# Mutational analysis of a minibinder against a DUF427 protein

The target is a bacterial DUF427 domain-containing protein. Its binding site consists largely of loops, supported by strands and a short stretch of helix, and mixes aromatic side chains with polar and charged ones.

Target sequence: MKAIIDGVVIAQANESDLVRIEGNWYFPPASVKAEYLTKSPTAYTCSWKGACQYYTLEVNGQSYQDRAFSYDDLIPGAVERVGTDFSRYVSFWKDVSVEE

Starting 94-residue minibinder: QVEVRLYLKLRVRVPRAFAEAIHALAERLAFASSPEEWERAFERFWAEVLRRGVDPALVREVFRRTLAQFKKLSAPGNEGEILEALVRFLERRQ

Backbone model:
């Protein structure tokens, strides 16, 4: 599984190492190329996962605001609901495609 | 009545039966990966609401308020789409 934006692979892992929640693919932190990610101050809190950390992607001299997100501090019950600890796993949306 | 938290700023007190149905809906949606799977989860939720005698107008109002609050916030990935789909589903119901 690869996360791709502007022709650049920014994350890659085997599907078995990913977590799928609400149809979103979550990549292990070690599988994400952190040099493309900058923490964003955009605020959102999920009722059962907790506070969302957004990231802006800097790729090929272009800035893609809030195209990645993670839940770094899961609230009680989130791990039990999903069946695995997905804290700090990174998911992507909008301009980022996730493919085999 | 018990208090449920829907998104960052919407905390509402609802009948326990409604809160239990909301919990079950969230459990099913965590593993739903497509609009079709969302719709099936919504159908089960609605059937449970009606079976437990929860007021349909209350259900629609709670999620309508939740969506209004959501439009002030940027929810990532599928989370926003799912809420919008739920509100449309509920609006099609009497």

Each round applies script-chosen mutations to the current lead, the best binder design so far, and ranks the variant against it. All structures and outcomes are computed predictions, and none has been checked by experiment.

## Round 1: Y7V

Y7, in the binder's first strand, grazes target Y44, T45 and S47. Of the current lead and the Y7V variant, the lead is by far the better predicted binder. The variant cannot be placed reliably, a loss that tyrosine's faint contacts do not explain.

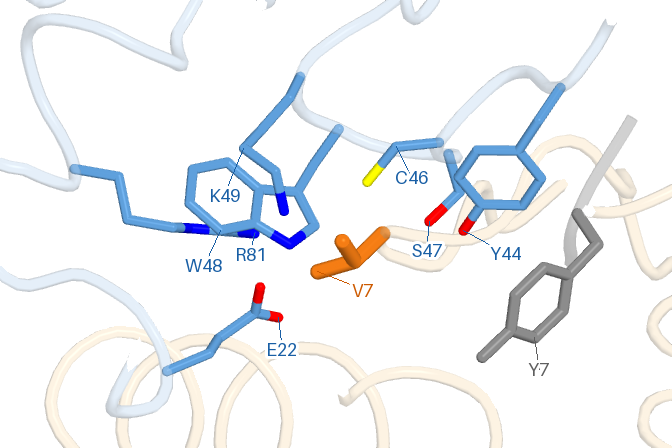
Y7V overlaid on the lead's pose near target Y44 and S47, with the old side chain gray, the new one orange and target residues blue. Here and below, any dashes link polar atoms that lie close in one sampled model; the discussion ignores those that don't recur across predictions.

## Round 2: H23W

H23, in binder helix 1, lightly touches target R81. H23W is predicted to hurt binding. Tryptophan also only brushes R81, so its larger ring apparently adds nothing useful.

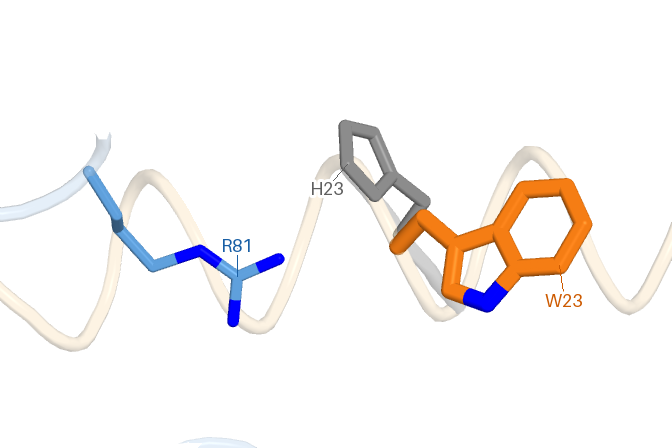
H23W beside target R81.

## Round 3: A30M, F31Y and N78D

Binder A30 rests against target W48 and R81, and F31 against V82. N78 hydrogen-bonds to target E22 and N24. The triple variant is predicted to have much lower affinity. No dependable pose emerges; crowding at position 30 or charge repulsion at 78 could contribute.

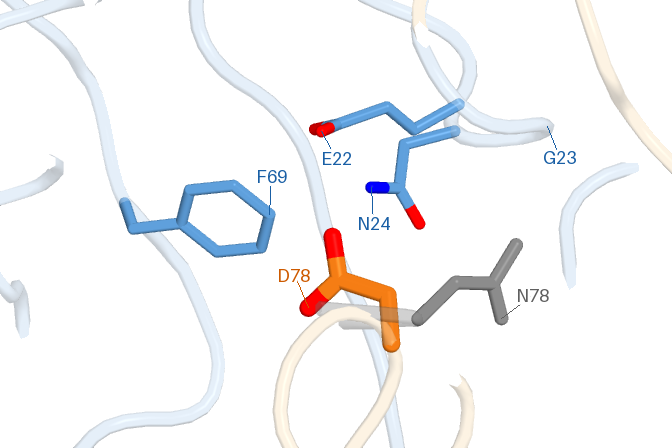
N78D overlaid on the lead's pose near target E22, G23 and N24.

## Round 4: L29D and G77N

Binder L29 skims target E22, while loop residue G77 lies near target N24, F69 and W93. With L29D and G77N, the design is expected to bind far less tightly. Its placement becomes uncertain. Aspartate may repel E22, or the loop may need glycine's flexibility.

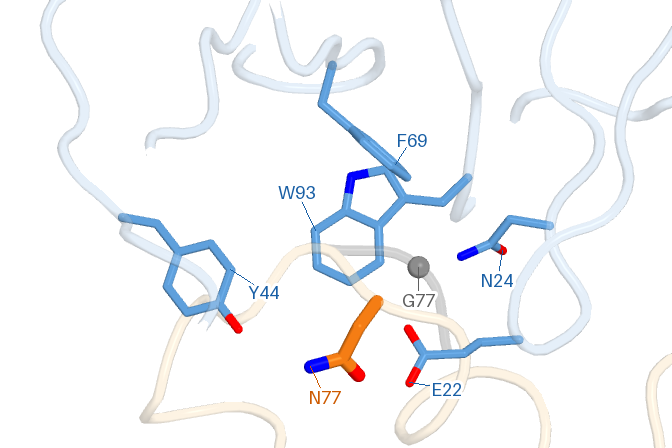
G77N near target N24, F69 and W93.

## Round 5: E27D

E27, in binder helix 1, lies against target R81 and forms a salt bridge with it. Between the current lead and the E27D variant, prediction favors the variant, which becomes the lead. Aspartate keeps the bridge without the packing, and the backbone of binder H23 gains a hydrogen bond to R81. The shorter acid may position the arginine better.

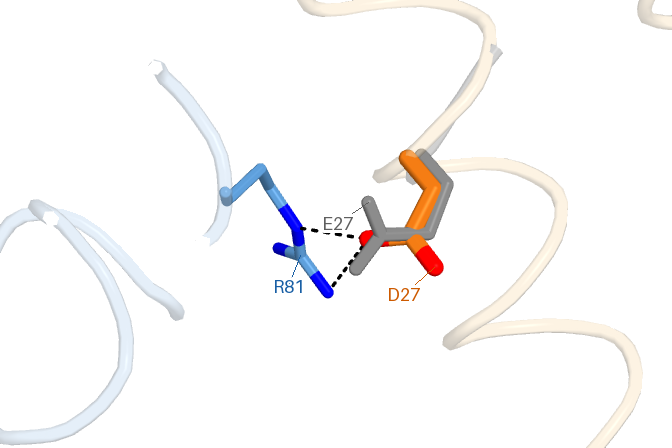
E27D beside target R81.

## Round 6: L8E, F70N and E79N

Binder L8 brushes target T45, and F70 leans on Y44. E79 pairs with target K49 and hydrogen-bonds to Y44 and Y71. In the model, these mutations hurt binding badly. E8 meets T45, but N70 leaves Y44, N79 loses the salt bridge and hydrogen bonds, and the H23 bond to R81 disappears. The losses probably outweigh the gain.

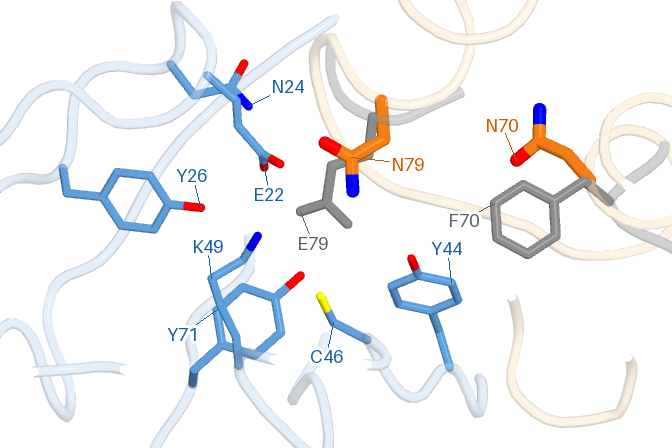
E79N and F70N near target Y44, K49 and Y71.

## Round 7: R5L and A26H

Binder R5 just reaches target S47, and A26 sits loosely by target W48 and R81. The pair is predicted to enhance affinity and is carried forward. L5 has no consistent contact, H26 fits against W48 and R81, and binder Y7 settles onto S47. Histidine plausibly fills a gap, although neither mutation is tested alone.

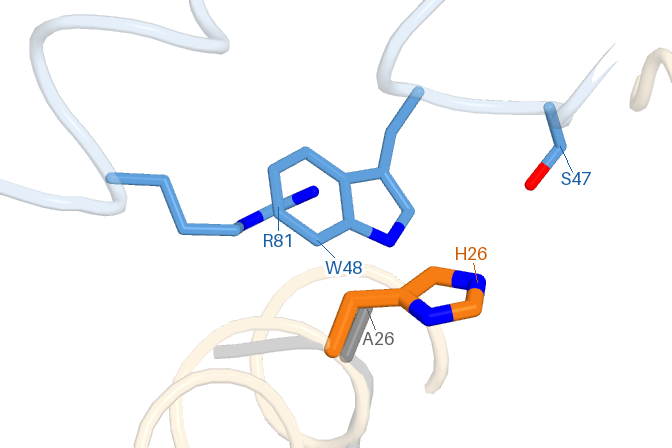
A26H near target S47, W48 and R81.

## Round 8: S33D

Binder loop residue S33 grazes target R20 and G23. With S33D, the design is expected to bind about as tightly, and the current lead stays. Aspartate adds a salt bridge to R20 and a hydrogen bond to the G23 backbone. The cost of stripping water from the charges may cancel these gains.

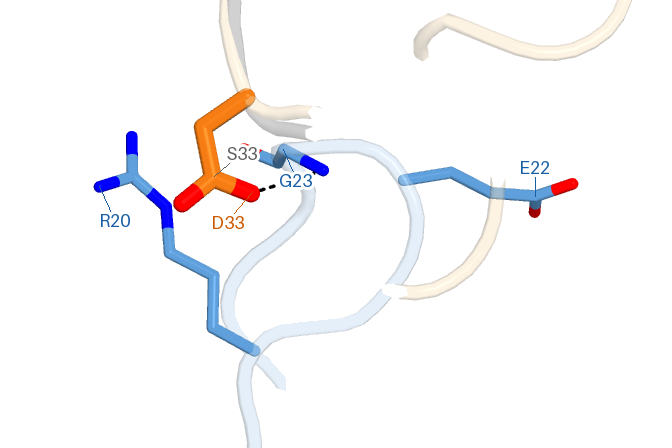
S33D near target R20 and G23.

## Round 9: F70V

F70, in binder helix 3, rests on target Y44. Neither the current lead nor the F70V variant is clearly the better predicted binder, so F70 stays. Valine loses that contact, while binder Y7 shifts from target S47 to Y44 and C46, perhaps compensating.

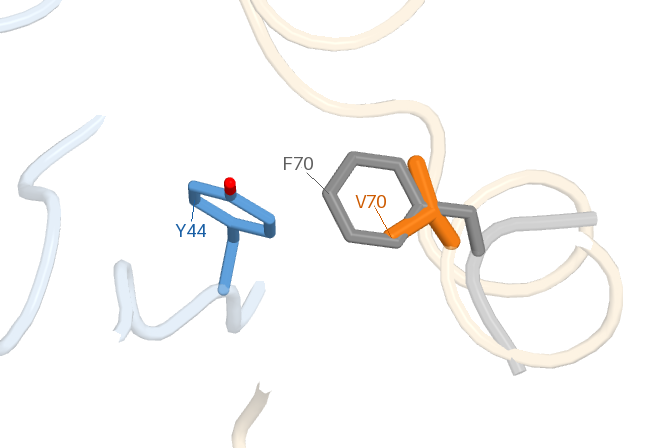
F70V beside target Y44.

## Round 10: A30E and N78D

Binder A30 and N78 both hydrogen-bond to the backbone of target E22, and N78 also engages N24. Together, A30E and N78D are predicted to hurt binding severely. The model finds no trustworthy arrangement, possibly because both new acids repel E22.

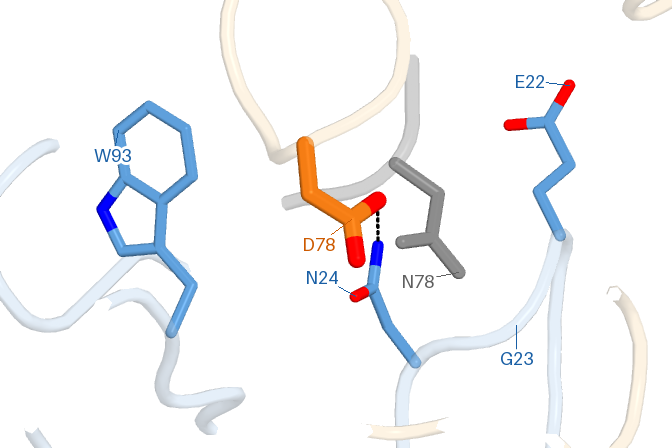
N78D near target E22, G23 and N24.

## Round 11: K9G and N78G

K9, in the binder's second strand, has no stable target contact, whereas N78 ties helix 4 to target E22 and N24. Computed affinity falls sharply with the two glycines. G9 brushes target T45 and binder L8 gains a backbone hydrogen bond there, but G78 retains only its backbone bond to N24. Losing the asparagine amide is the likelier cause.

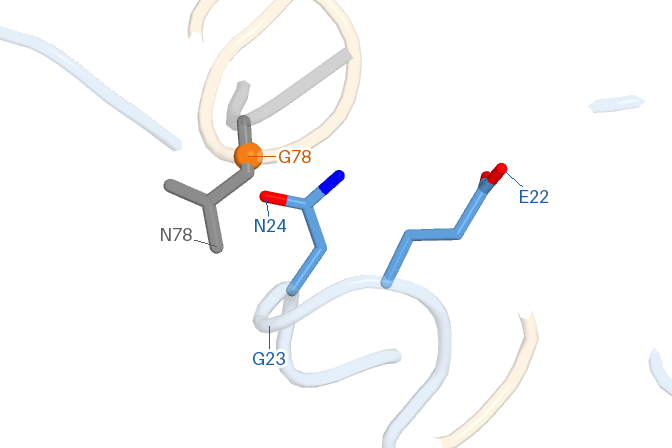
N78G near target E22, G23 and N24.

## Round 12: L6Y and G77I

Binder L6 skims target S47, and G77 skims N24, F69 and W93. With L6Y and G77I, binding is expected to be much weaker. Both replacements make only slight contact, binder H26 slips off target R81, and N78 loses its backbone bond to N24. Branched isoleucine may distort the loop.

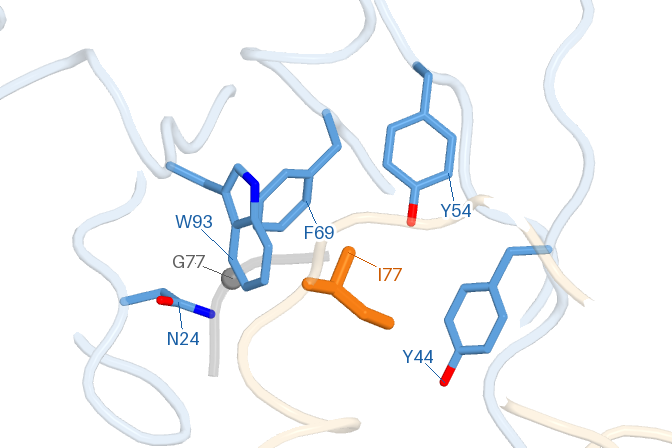
G77I near target N24, F69 and W93.

## Round 13: Y7D, L8G and K9G

Binder Y7 lies against target S47 and L8 against Y44, while K9 has no regular partner. Of the current lead and this variant, the variant is the better predicted binder and takes over. D7 hydrogen-bonds to the side chain and backbone of S47, G8 pairs backbones with target T45, and G9 brushes T45. Binder L5 and P76 gain packing with target S47 and C52, respectively, although H26 loses its packing with R81 and E79 its bond to Y44. Smaller residues may let this turn approach the target loop more closely.

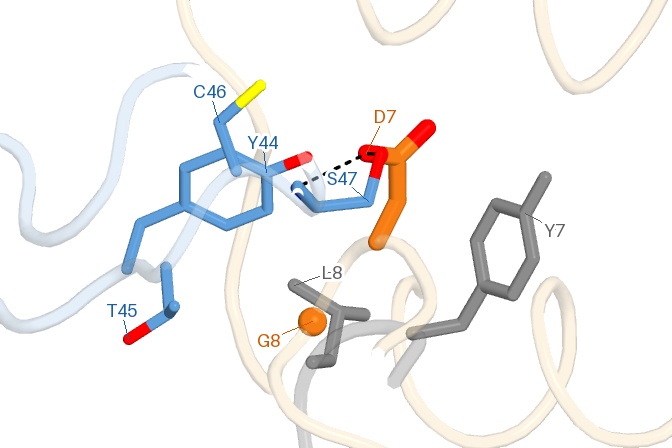
Y7D and L8G along target Y44, T45, C46 and S47.

## Round 14: F70V

Binder F70 still rests on target Y44. This time F70V is predicted to help binding, and it is kept. Both V70 and binder L73 now pack against Y44, and S74 adds a hydrogen bond to target Y54. The contrast with round 9 suggests that valine's benefit depends on the remodelled turn at positions 7 to 9.

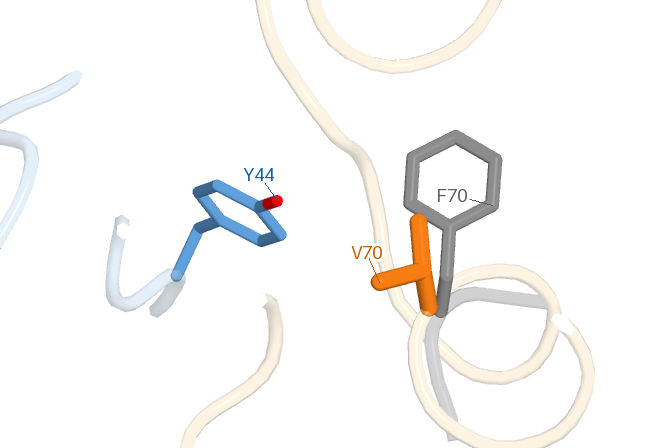
F70V beside target Y44.

## Round 15: H26Y and V70Y

Binder H26 hydrogen-bonds to target S47 and leans on W48, while V70 meets target Y44. The double mutation is predicted to lower affinity. Y26 preserves histidine's contacts, but Y70 hardly reaches Y44, and the recent gains at L73 and S74 vanish. Bulk at position 70 may be responsible.

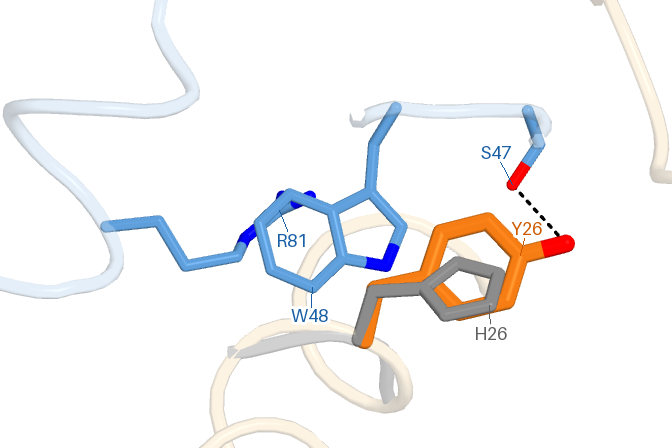
H26Y near target S47, W48 and R81.

## Round 16: D7E, A32V and N78D

Binder D7 hydrogen-bonds to target S47, A32 to G23, and N78 to E22 and N24. With these mutations, the design is expected to bind less tightly. E7 keeps the S47 bonds and adds one to target Y44, and V32 keeps its backbone bond. D78 loses its hydrogen bonds, making it the likeliest liability.

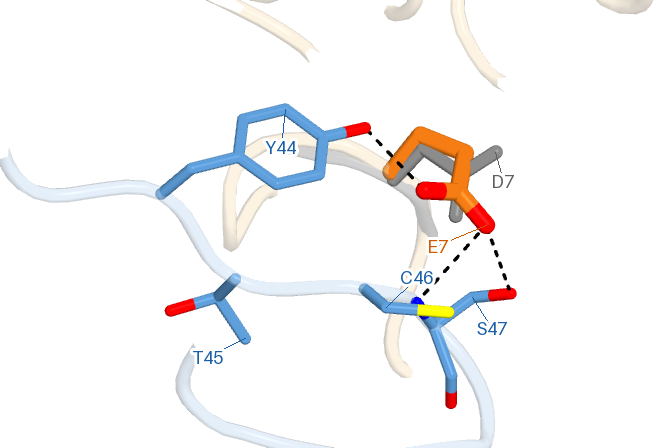
D7E near target Y44, C46 and S47.

## Round 17: D7Y, H23Y and E79Y

Binder D7 bonds to target S47, H23 to R81, and E79 to K49 and Y71. Against the triple-tyrosine variant, the current lead is much the better predicted binder. Y7 and Y79 find hydrogen bonds to target E22, but the S47 bonds and K49 salt bridge are gone, and Y23 merely grazes R81. Binder V70 and L73 also leave Y44, suggesting that the rings disturb the wider fit.

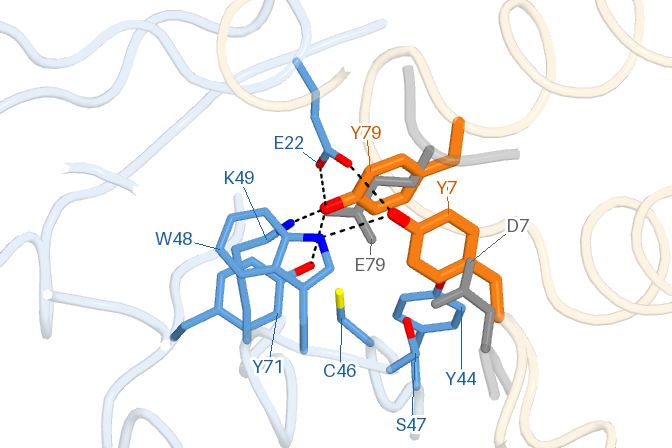
E79Y and D7Y near target E22, S47, K49 and Y71.

## What the target asks of a binder

The best design overall comes from round 14 and carries R5L, Y7D, L8G, K9G, A26H, E27D and F70V. It ranks far above the start, with a confidently predicted interface.

Its sequence: QVEVLLDGGLRVRVPRAFAEAIHALHDRLAFASSPEEWERAFERFWAEVLRRGVDPALVREVFRRTLAQVKKLSAPGNEGEILEALVRFLERRQ

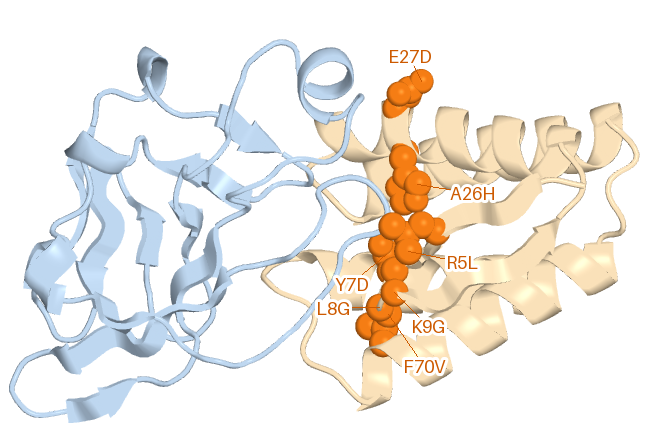
The final complex, with the target pale blue, the binder pale orange and side chains that differ from the start as orange spheres.

Along binder helix 1, the predictions favor histidine at 23 and a short acid at 27 to hold target R81. Histidine at 26 and alanine at 30 lie against target W48, and F31 covers V82. Facing target T45 and S47, they favor a compact turn, with aspartate at 7 followed by two glycines, a combination supported as a group.

With that turn in place, valine is preferred at binder position 70, joining L73, A75 and P76 around target Y44. The favored designs also keep glycine at 77, a neutral amide at 78 for target E22 and N24, and an acid at 79 for target K49 and Y71.

The predictions disfavor new acids at binder positions 29, 30 and 78, near target E22, and bulkier residues at 23, 77 and 79, although most of this evidence comes from combined mutations. An added salt bridge, as at position 33, does not by itself ensure tighter predicted binding.